Editing a nanobody against an AlpA family phage regulatory protein

The target, an AlpA family phage regulatory protein from Variovorax paradoxus: MQAARLLQEALTLLCSDSTLPLAQTIRRAPDRLLRLPEVERLTGLRRSAIYEQMRKGIFPRSVKAGQRTTAWPESAVQSWIAERMNERTT

The starting binder, a 121-residue nanobody: QVQLQESGGGLVQAGGSLRLSCAASGTTDNIHWMGWYRQAPGKEREFVAAINIYGSTIYADSVKGRFTISRDNAKNTVYLQMNSLKPEDTAVYYCAVFEVDEATGRFLRYWGQGTQVTVSS

Backbone model:
């Protein structure tokens, strides 16, 4: 059995056990959730462009990070950026 | 319009190091993303690394752990520290600055003239 599989199983178990903070139990870089200001800073897009590109299916969709909190997985935003930088251009 | 001046290329032995610099001029606005591409003879230009104004970085897999990108925002200058160089790193290295086209989500790229890096075995 691979160490990565064991780590995933431990993460799942620890998330079920509310006595441990998730960030402390998975220091192996779980996906961060970014709020809109962080997405603006990371991408360079303004708020209106982020939502427009989401509606067009071009930018990653947001998730709810709480009752009223919109967020984006950091890995999804980072992948979107990397794809744009690897696009063929003239 | 923005003008890019690259420097720091040259000839180096395998295992050696070089540091590239690129200064952007012709704009008063902060440049959000700056980066480096490279083109080896007979190959397409490929992404190497990029850094945004807040210090977030993206690296191509082929250079991770060997290359480090950094920037000086006051000078609109980006740097590429290249360590553990290999013959396959031989290419013309192009500085790039990016402008995001908000209508399409594409990154518009502006290129420098390039600086040659040659890694001898």
């Amino acid at each position: 059995m691979q160490a990565a599989r064991l780590l995933q199983e431990a993460l799942t178990l620890l998330c079920s056990d509310s006595t441990l903070p998730l960030a402390q139990t998975i220091r192996r870089a779980p996906d961060r959730l970014l709020r809109l200001p962080e997405v603006e800073r990371l991408t360079g897009l303004r708020r209106s462009a982020i939502y427009e590109q989401m509606r067009k299916g071009i930018f990653p969709r947001s998730v709810k990070a709480g009752q009223r909190t919109t967020a984006w997985p950091e890995s999804a935003v980072q992948s979107w950026i990397a794809e744009r930088m690897n696009e063929r251009t003239t | 319009q923005v003008q890019l001046q690259e420097s720091g290329g040259g000839l180096v032995q395998a295992g050696g190091s070089l540091r590239l610099s690129c200064a952007a001029s012709g704009t008063t606005d902060n440049i959000h993303w700056m980066g480096w591409y490279r083109q080896a003879p007979g190959k397409e230009r490929e992404f190497v690394a990029a850094i945004n104004i807040y210090g977030s970085t993206i690296y191509a897999d082929s250079v991770k752990g060997r290359f480090t990108i950094s920037r000086d925002n006051a000078k609109n200058t980006v740097y590429l520290q290249m360590n553990s160089l290999k013959p396959e790193d031989t290419a013309v290295y192009y500085c790039a600055v990016f402008e995001v086209d908000e209508a399409t989500g594409r990154f518009l790229r502006y290129w420098g003239q390039g600086t040659q890096v040659t890694v001898s075995s």

The modelled site had two main parts. One ran from target Arg41 to Lys56, through a short loop between helices, and was met by the binder's CDR1, CDR2 and part of CDR3. The other ran from target Trp80 to Thr89, where Met85 lay among binder Trp33, Phe47, Ala50, Phe98 and Phe107. Residues are numbered sequentially along each chain, without an antibody numbering scheme.

All structures and binding effects described here were computed, and none was measured. Each mutant was made from, and compared with, the best design at that point, called the parent sequence.

1. Phe107→Thr, in CDR3, was predicted to destabilize the complex severely. The phenylalanine had rested against target Trp80, Arg84 and Met85. Threonine gave up this packing for a hydrogen bond to target Glu87, and binder Trp33 lost its bond to the backbone of target Thr43. A small polar group was apparently a poor substitute for a broad ring. The edit was dropped.

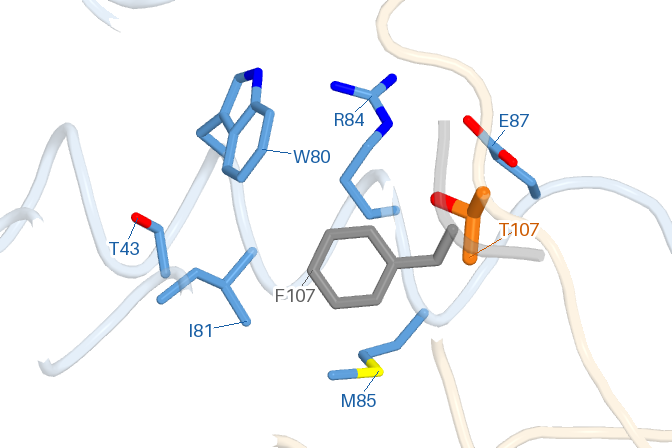
Phe107→Thr near target Trp80, Arg84, Met85 and Glu87, with the old side chain in gray, the new one in orange and target residues in blue. Only one of the repeated predictions is pictured each time, with dashes for its possible hydrogen bonds; the discussion ignores those that don't recur across predictions.

2. With Phe107→Asp, predicted affinity decreased. Aspartate formed a salt bridge with target Arg84 in place of the ring's packing. Binder Tyr37 gained contact with target Met85, but binder Arg109 let go of the Met85 backbone and of target Thr89. The charge pair may have softened the loss of the ring, but the parent sequence stayed ahead.

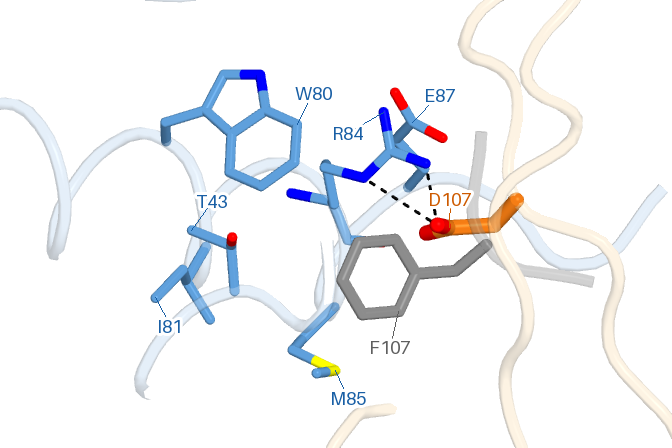
Phe107→Asp with target Trp80, Arg84, Met85 and Glu87.

3. The mutant combining His32→Trp in CDR1, Ile58→Phe in CDR2 and Arg109→Pro in CDR3 was far inferior by the score. In the parent sequence, His32 had hydrogen-bonded to the backbone of target Arg41 and Gly44, Ile58 had touched target Ile81, and Arg109 had bonded to the backbone of target Met85 and Glu87. Larger rings can crowd an interface, and proline cannot donate hydrogen bonds. However, the mutant could not be placed reliably on the target, and no single edit could be blamed. None was kept.

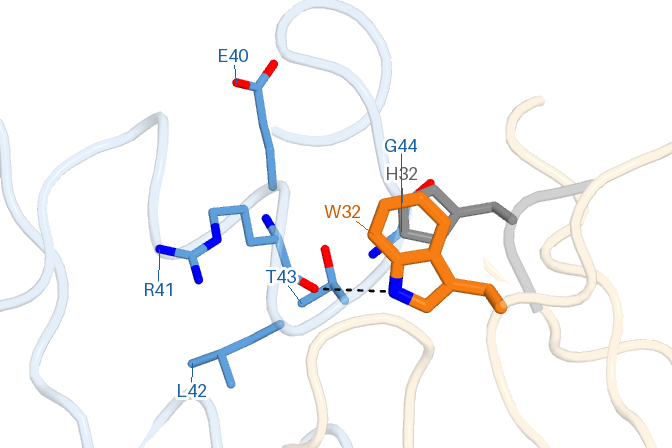
His32→Trp beside target residues Glu40 to Gly44.

4. Asn52→Lys and Tyr54→Phe in CDR2, together with Arg109→Gln, lowered predicted affinity sharply. Asn52 had bonded to the backbone of target Arg41 and Leu42, while Tyr54 had leaned on Arg41. The edits put a positive charge near that arginine, removed a hydroxyl and shortened the side chain that had reached the backbone of target Met85 and Glu87. With no dependable model of the complex, their effects could not be separated, and all were discarded.

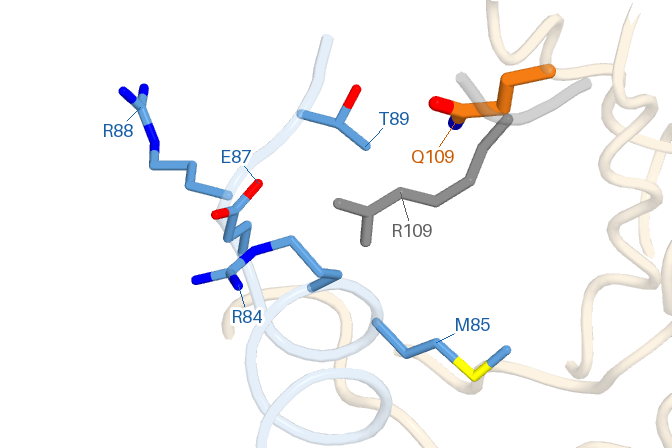
Arg109→Gln, laid onto the parent's pose, with target Arg84, Met85, Glu87 and Thr89.

5. Asn52→Ile was predicted to destabilize the complex greatly. Isoleucine is close to asparagine in size, but its side chain cannot hydrogen-bond to the backbone of target Arg41 and Leu42. The binding geometry became uncertain, so it could only be inferred that those bonds had helped seat CDR2. Asn52 stayed.

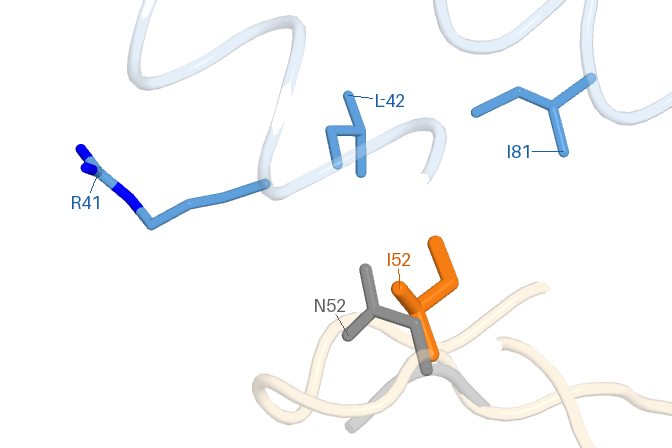
Asn52→Ile, laid onto the parent's pose, with target Arg41, Leu42 and Ile81.

6. His32→Met, with Gly105→Arg and Arg106→His in CDR3, scored far below the parent sequence. Methionine lacked the ring nitrogens available to His32 for bonding to the target backbone. Gly105 had only grazed target Gln53, Trp80 and Arg84, and Arg106 had been marginal to target Glu87 and Arg88, although replacing a glycine can also alter a loop's shape. No trustworthy arrangement emerged to distinguish these possibilities, and the mutant was set aside.

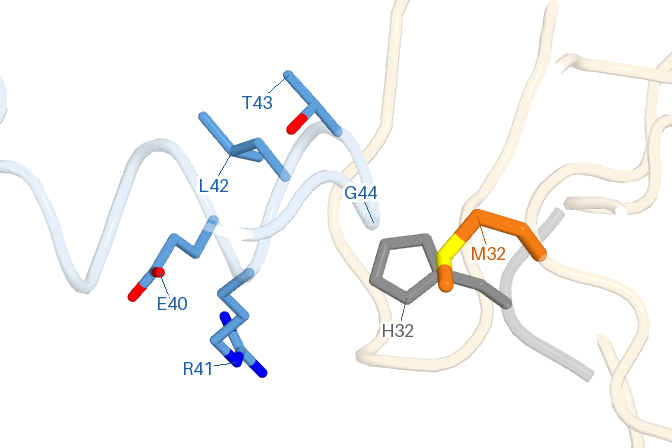
His32→Met beside target residues Glu40 to Gly44.

7. Tyr54→Asp caused a large decrease in predicted affinity. The ring's packing on target Arg41 became a salt bridge. Binder Glu102 also paired with target Arg46 and binder Val100 reached target Gly44, while binder Trp33 lost its bond to the Thr43 backbone. Exposed salt bridges often yield little because water already solvates both charges, so the ring may have been worth more. Tyr54 was retained.

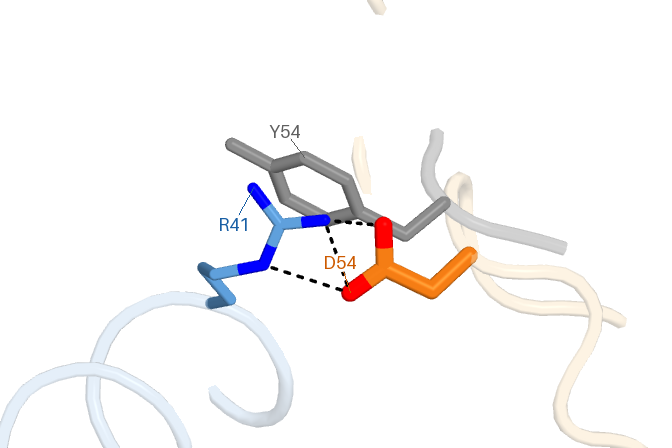
Tyr54→Asp with target Arg41.

8. His32→Leu was much inferior by the score. Leucine offered bulk for packing on target Arg41 and Gly44, but no way to bond to their backbone, and the model found no convincing placement. Made alone, this edit suggested that the histidine's polar ring mattered in its own right. It was not kept.

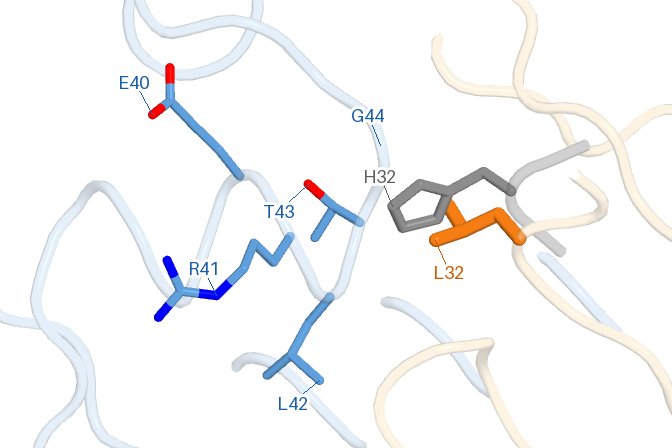
His32→Leu beside target residues Glu40 to Gly44.

9. Phe98→Leu, in CDR3, left predicted affinity essentially unchanged. Leucine lay against target Met85 as phenylalanine had. Binder Val100 and Glu102 gained contacts along target Gly44 to Arg46, while binder Phe107 lost touch with target Trp80. A nonpolar side chain seemed sufficient here even without a ring, but the parent sequence was not replaced.

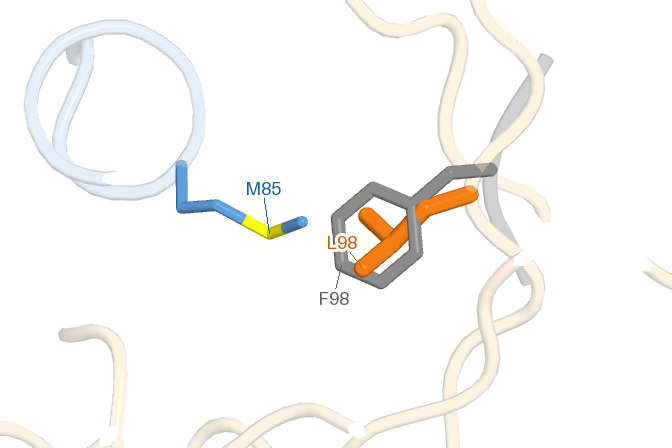
Phe98→Leu with target Met85.

10. Phe107→Trp was about level with the parent sequence by the score. The larger ring preserved the packing on target Trp80, Arg84 and Met85 and extended it to Ile81. Set against threonine and aspartate, this pointed to a preference for an aromatic side chain, with no evident reward for extra size. Phe107 remained.

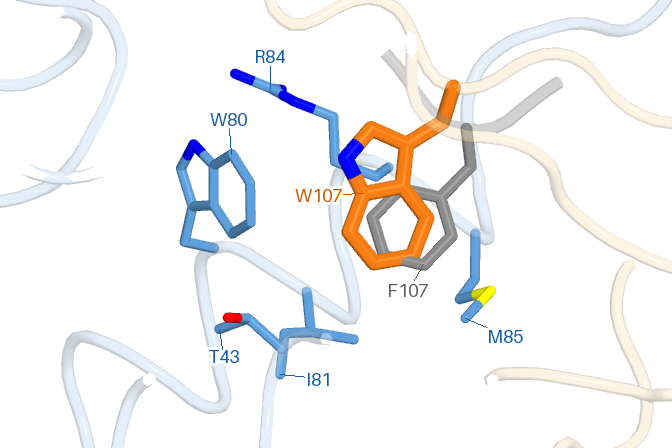
Phe107→Trp with target Trp80, Ile81, Arg84 and Met85.

11. Together, the CDR3 edits Ala103→Pro, Arg106→Lys and Phe107→Lys were predicted to destabilize the complex strongly. The backbone of Ala103 had bonded to target Gln53 and Lys56, and proline would constrain that stretch. The change at 106 conserved a peripheral charge, whereas lysine at 107 replaced the ring with a positive group near target Arg84. The complex was too uncertain to apportion the loss, and all three edits were dropped.

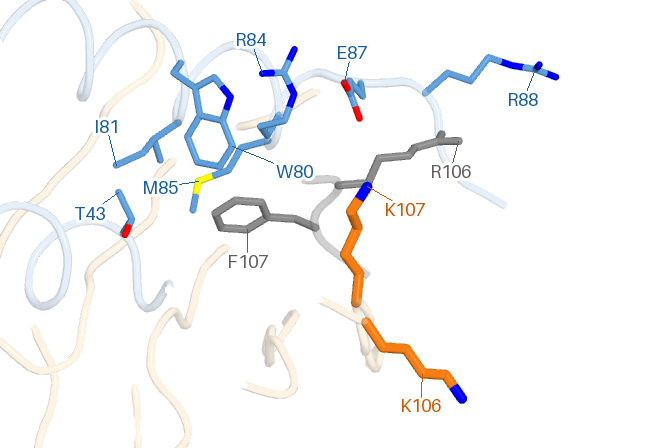
Phe107→Lys and Arg106→Lys, laid onto the parent's pose, with target Trp80, Arg84, Met85, Glu87 and Arg88.

12. Predicted affinity decreased with Phe98→Arg. Arginine still touched target Met85 and added hydrogen bonds to the backbone of target Arg84 and Met85. Since leucine had been tolerated, the likely cost was partly burying a charge in nonpolar surroundings. Phe98 was kept.

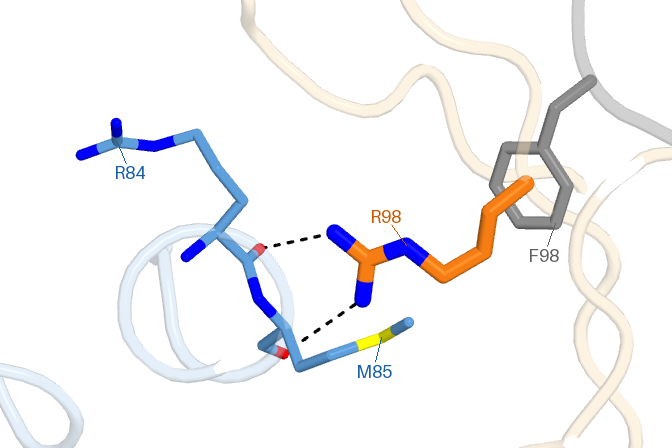
Phe98→Arg with target Arg84 and Met85.

13. Ala50→Trp, in CDR2, made the mutant far inferior by the score. The alanine's methyl group had sat directly against target Met85. No reliable complex was obtained with tryptophan, plausibly because it took up space that the methionine needed. The edit was discarded.

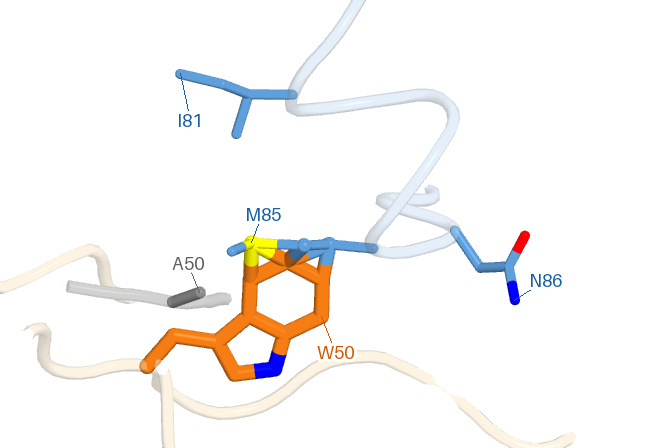
Ala50→Trp with target Ile81, Met85 and Asn86.

14. Ala50→Ile was predicted to destabilize the complex. Isoleucine maintained contact with target Met85, but binder Phe47 lost its own, and binder Arg109 came away from target Thr89. The penalty was smaller than for tryptophan, consistent with a tight pocket in which added bulk disturbed the neighbors. Ala50 stayed.

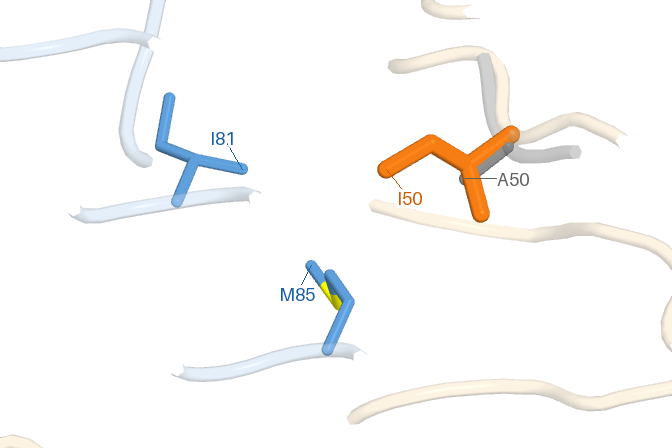
Ala50→Ile with target Ile81 and Met85.

15. With Ile58→Val in CDR2 and Thr104→Tyr and Arg106→Asp in CDR3, predicted affinity increased. The shorter valine touched target Ala82 instead of Ile81. Tyr104, like the threonine before it, only brushed target Gln53 and Ile58. Asp106 lay against target Arg84, a plausible partner for a negative charge, though it was also near the like-charged Glu87. Binder Val100 reached target Gly44 and binder Glu102 bonded to the Arg46 backbone, while binder Arg109 lost its bond to the Met85 backbone. The gain could not be assigned to any one edit, and all three entered the new parent sequence.

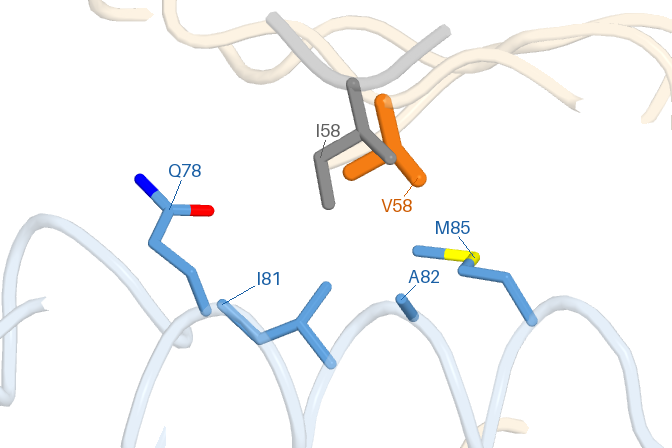
Ile58→Val with target Gln78, Ile81, Ala82 and Met85.

16. Phe98→Arg, made in this new background, was predicted to destabilize the complex severely. Phe98 had still rested on target Met85, and with arginine the binder no longer had a well-defined position. This agreed with the earlier inference against a charge here, although the contacts did not explain the larger penalty. The edit was dropped.

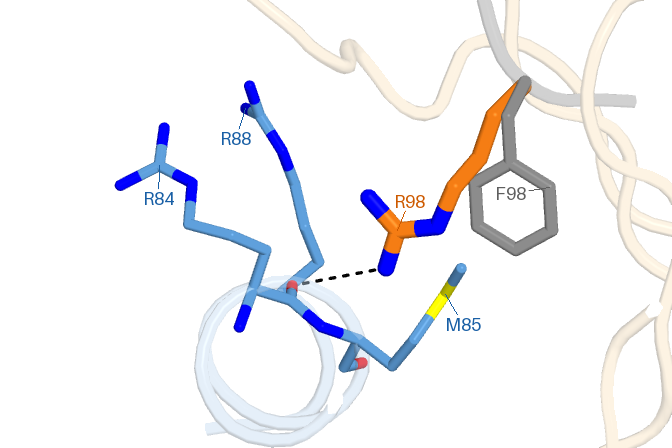
Phe98→Arg with target Arg84, Met85 and Arg88.

17. His32→Gln brought a steep decrease in predicted affinity. The histidine had bonded to the backbone of target Arg41 and packed on Arg41 and Gly44, whereas glutamine merely skimmed Gly44. The binder shifted, and its Trp33, Phe47 and Val100 lost contacts with target Leu42, Asn86 and Gly44, respectively. Polarity alone was apparently insufficient, suggesting that the ring's shape mattered too. His32 remained.

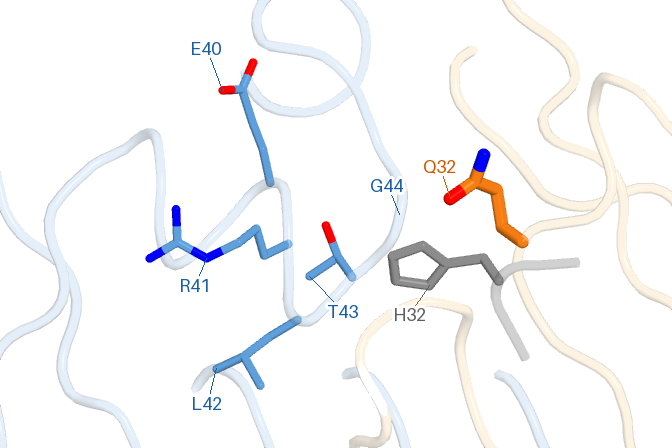
His32→Gln beside target residues Glu40 to Gly44.

18. Phe107→Tyr was superior by the score. The ring still packed on target Trp80, Arg84 and Met85, and its new hydroxyl bonded to the backbone of target Thr43. Binder Val58 also gained contact with Met85. Unlike threonine or aspartate, tyrosine added a polar interaction without surrendering the packing, which probably explained the gain. This edit was carried forward.

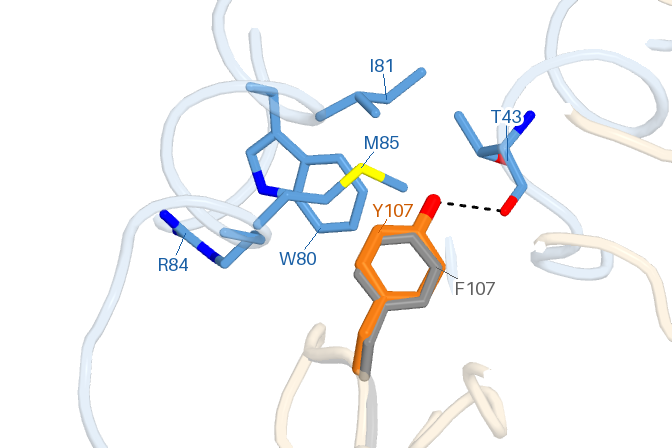
Phe107→Tyr with target Thr43, Trp80, Arg84 and Met85.

The best design overall carried Ile58→Val, Thr104→Tyr, Arg106→Asp and Phe107→Tyr. It was far superior to the starting binder by the score, and its predicted interface was of moderate confidence.

The final sequence: QVQLQESGGGLVQAGGSLRLSCAASGTTDNIHWMGWYRQAPGKEREFVAAINIYGSTVYADSVKGRFTISRDNAKNTVYLQMNSLKPEDTAVYYCAVFEVDEAYGDYLRYWGQGTQVTVSS

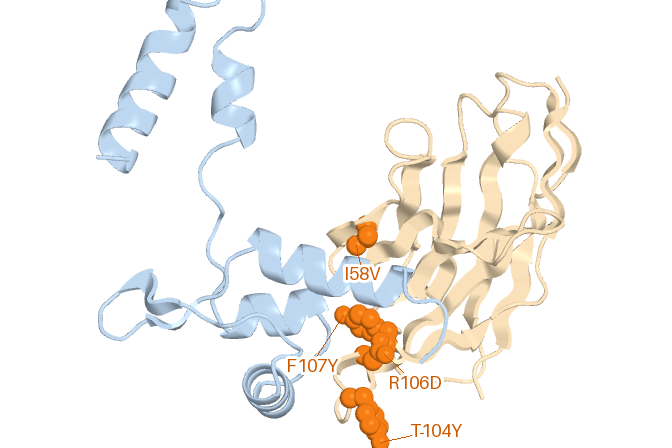
The whole final complex, with the target in pale blue, the binder in pale orange and the side chains that differ from the start as orange spheres.

The predictions favored a binder that enclosed target Met85 in a close-fitting, largely nonpolar pocket. That meant a small alanine at binder position 50 and a hydrophobic residue, phenylalanine or leucine, at 98. Binder Trp33, Tyr37 and Phe47 also contacted Met85 but were never varied. Position 107 called for an aromatic ring against target Trp80, Arg84 and Met85, preferably tyrosine, which also reached the Thr43 backbone.

Along target Arg41 to Gly44, the predictions favored backbone hydrogen bonds from binder His32 and Asn52, with Tyr54 lying on Arg41. Val58, Tyr104 and Asp106 were supported only as a set. The changes to avoid were replacing His32, making position 52 nonpolar, enlarging Ala50, putting arginine at 98, and trading the rings at 54 or 107 for small polar or charged side chains, even when these made a new salt bridge.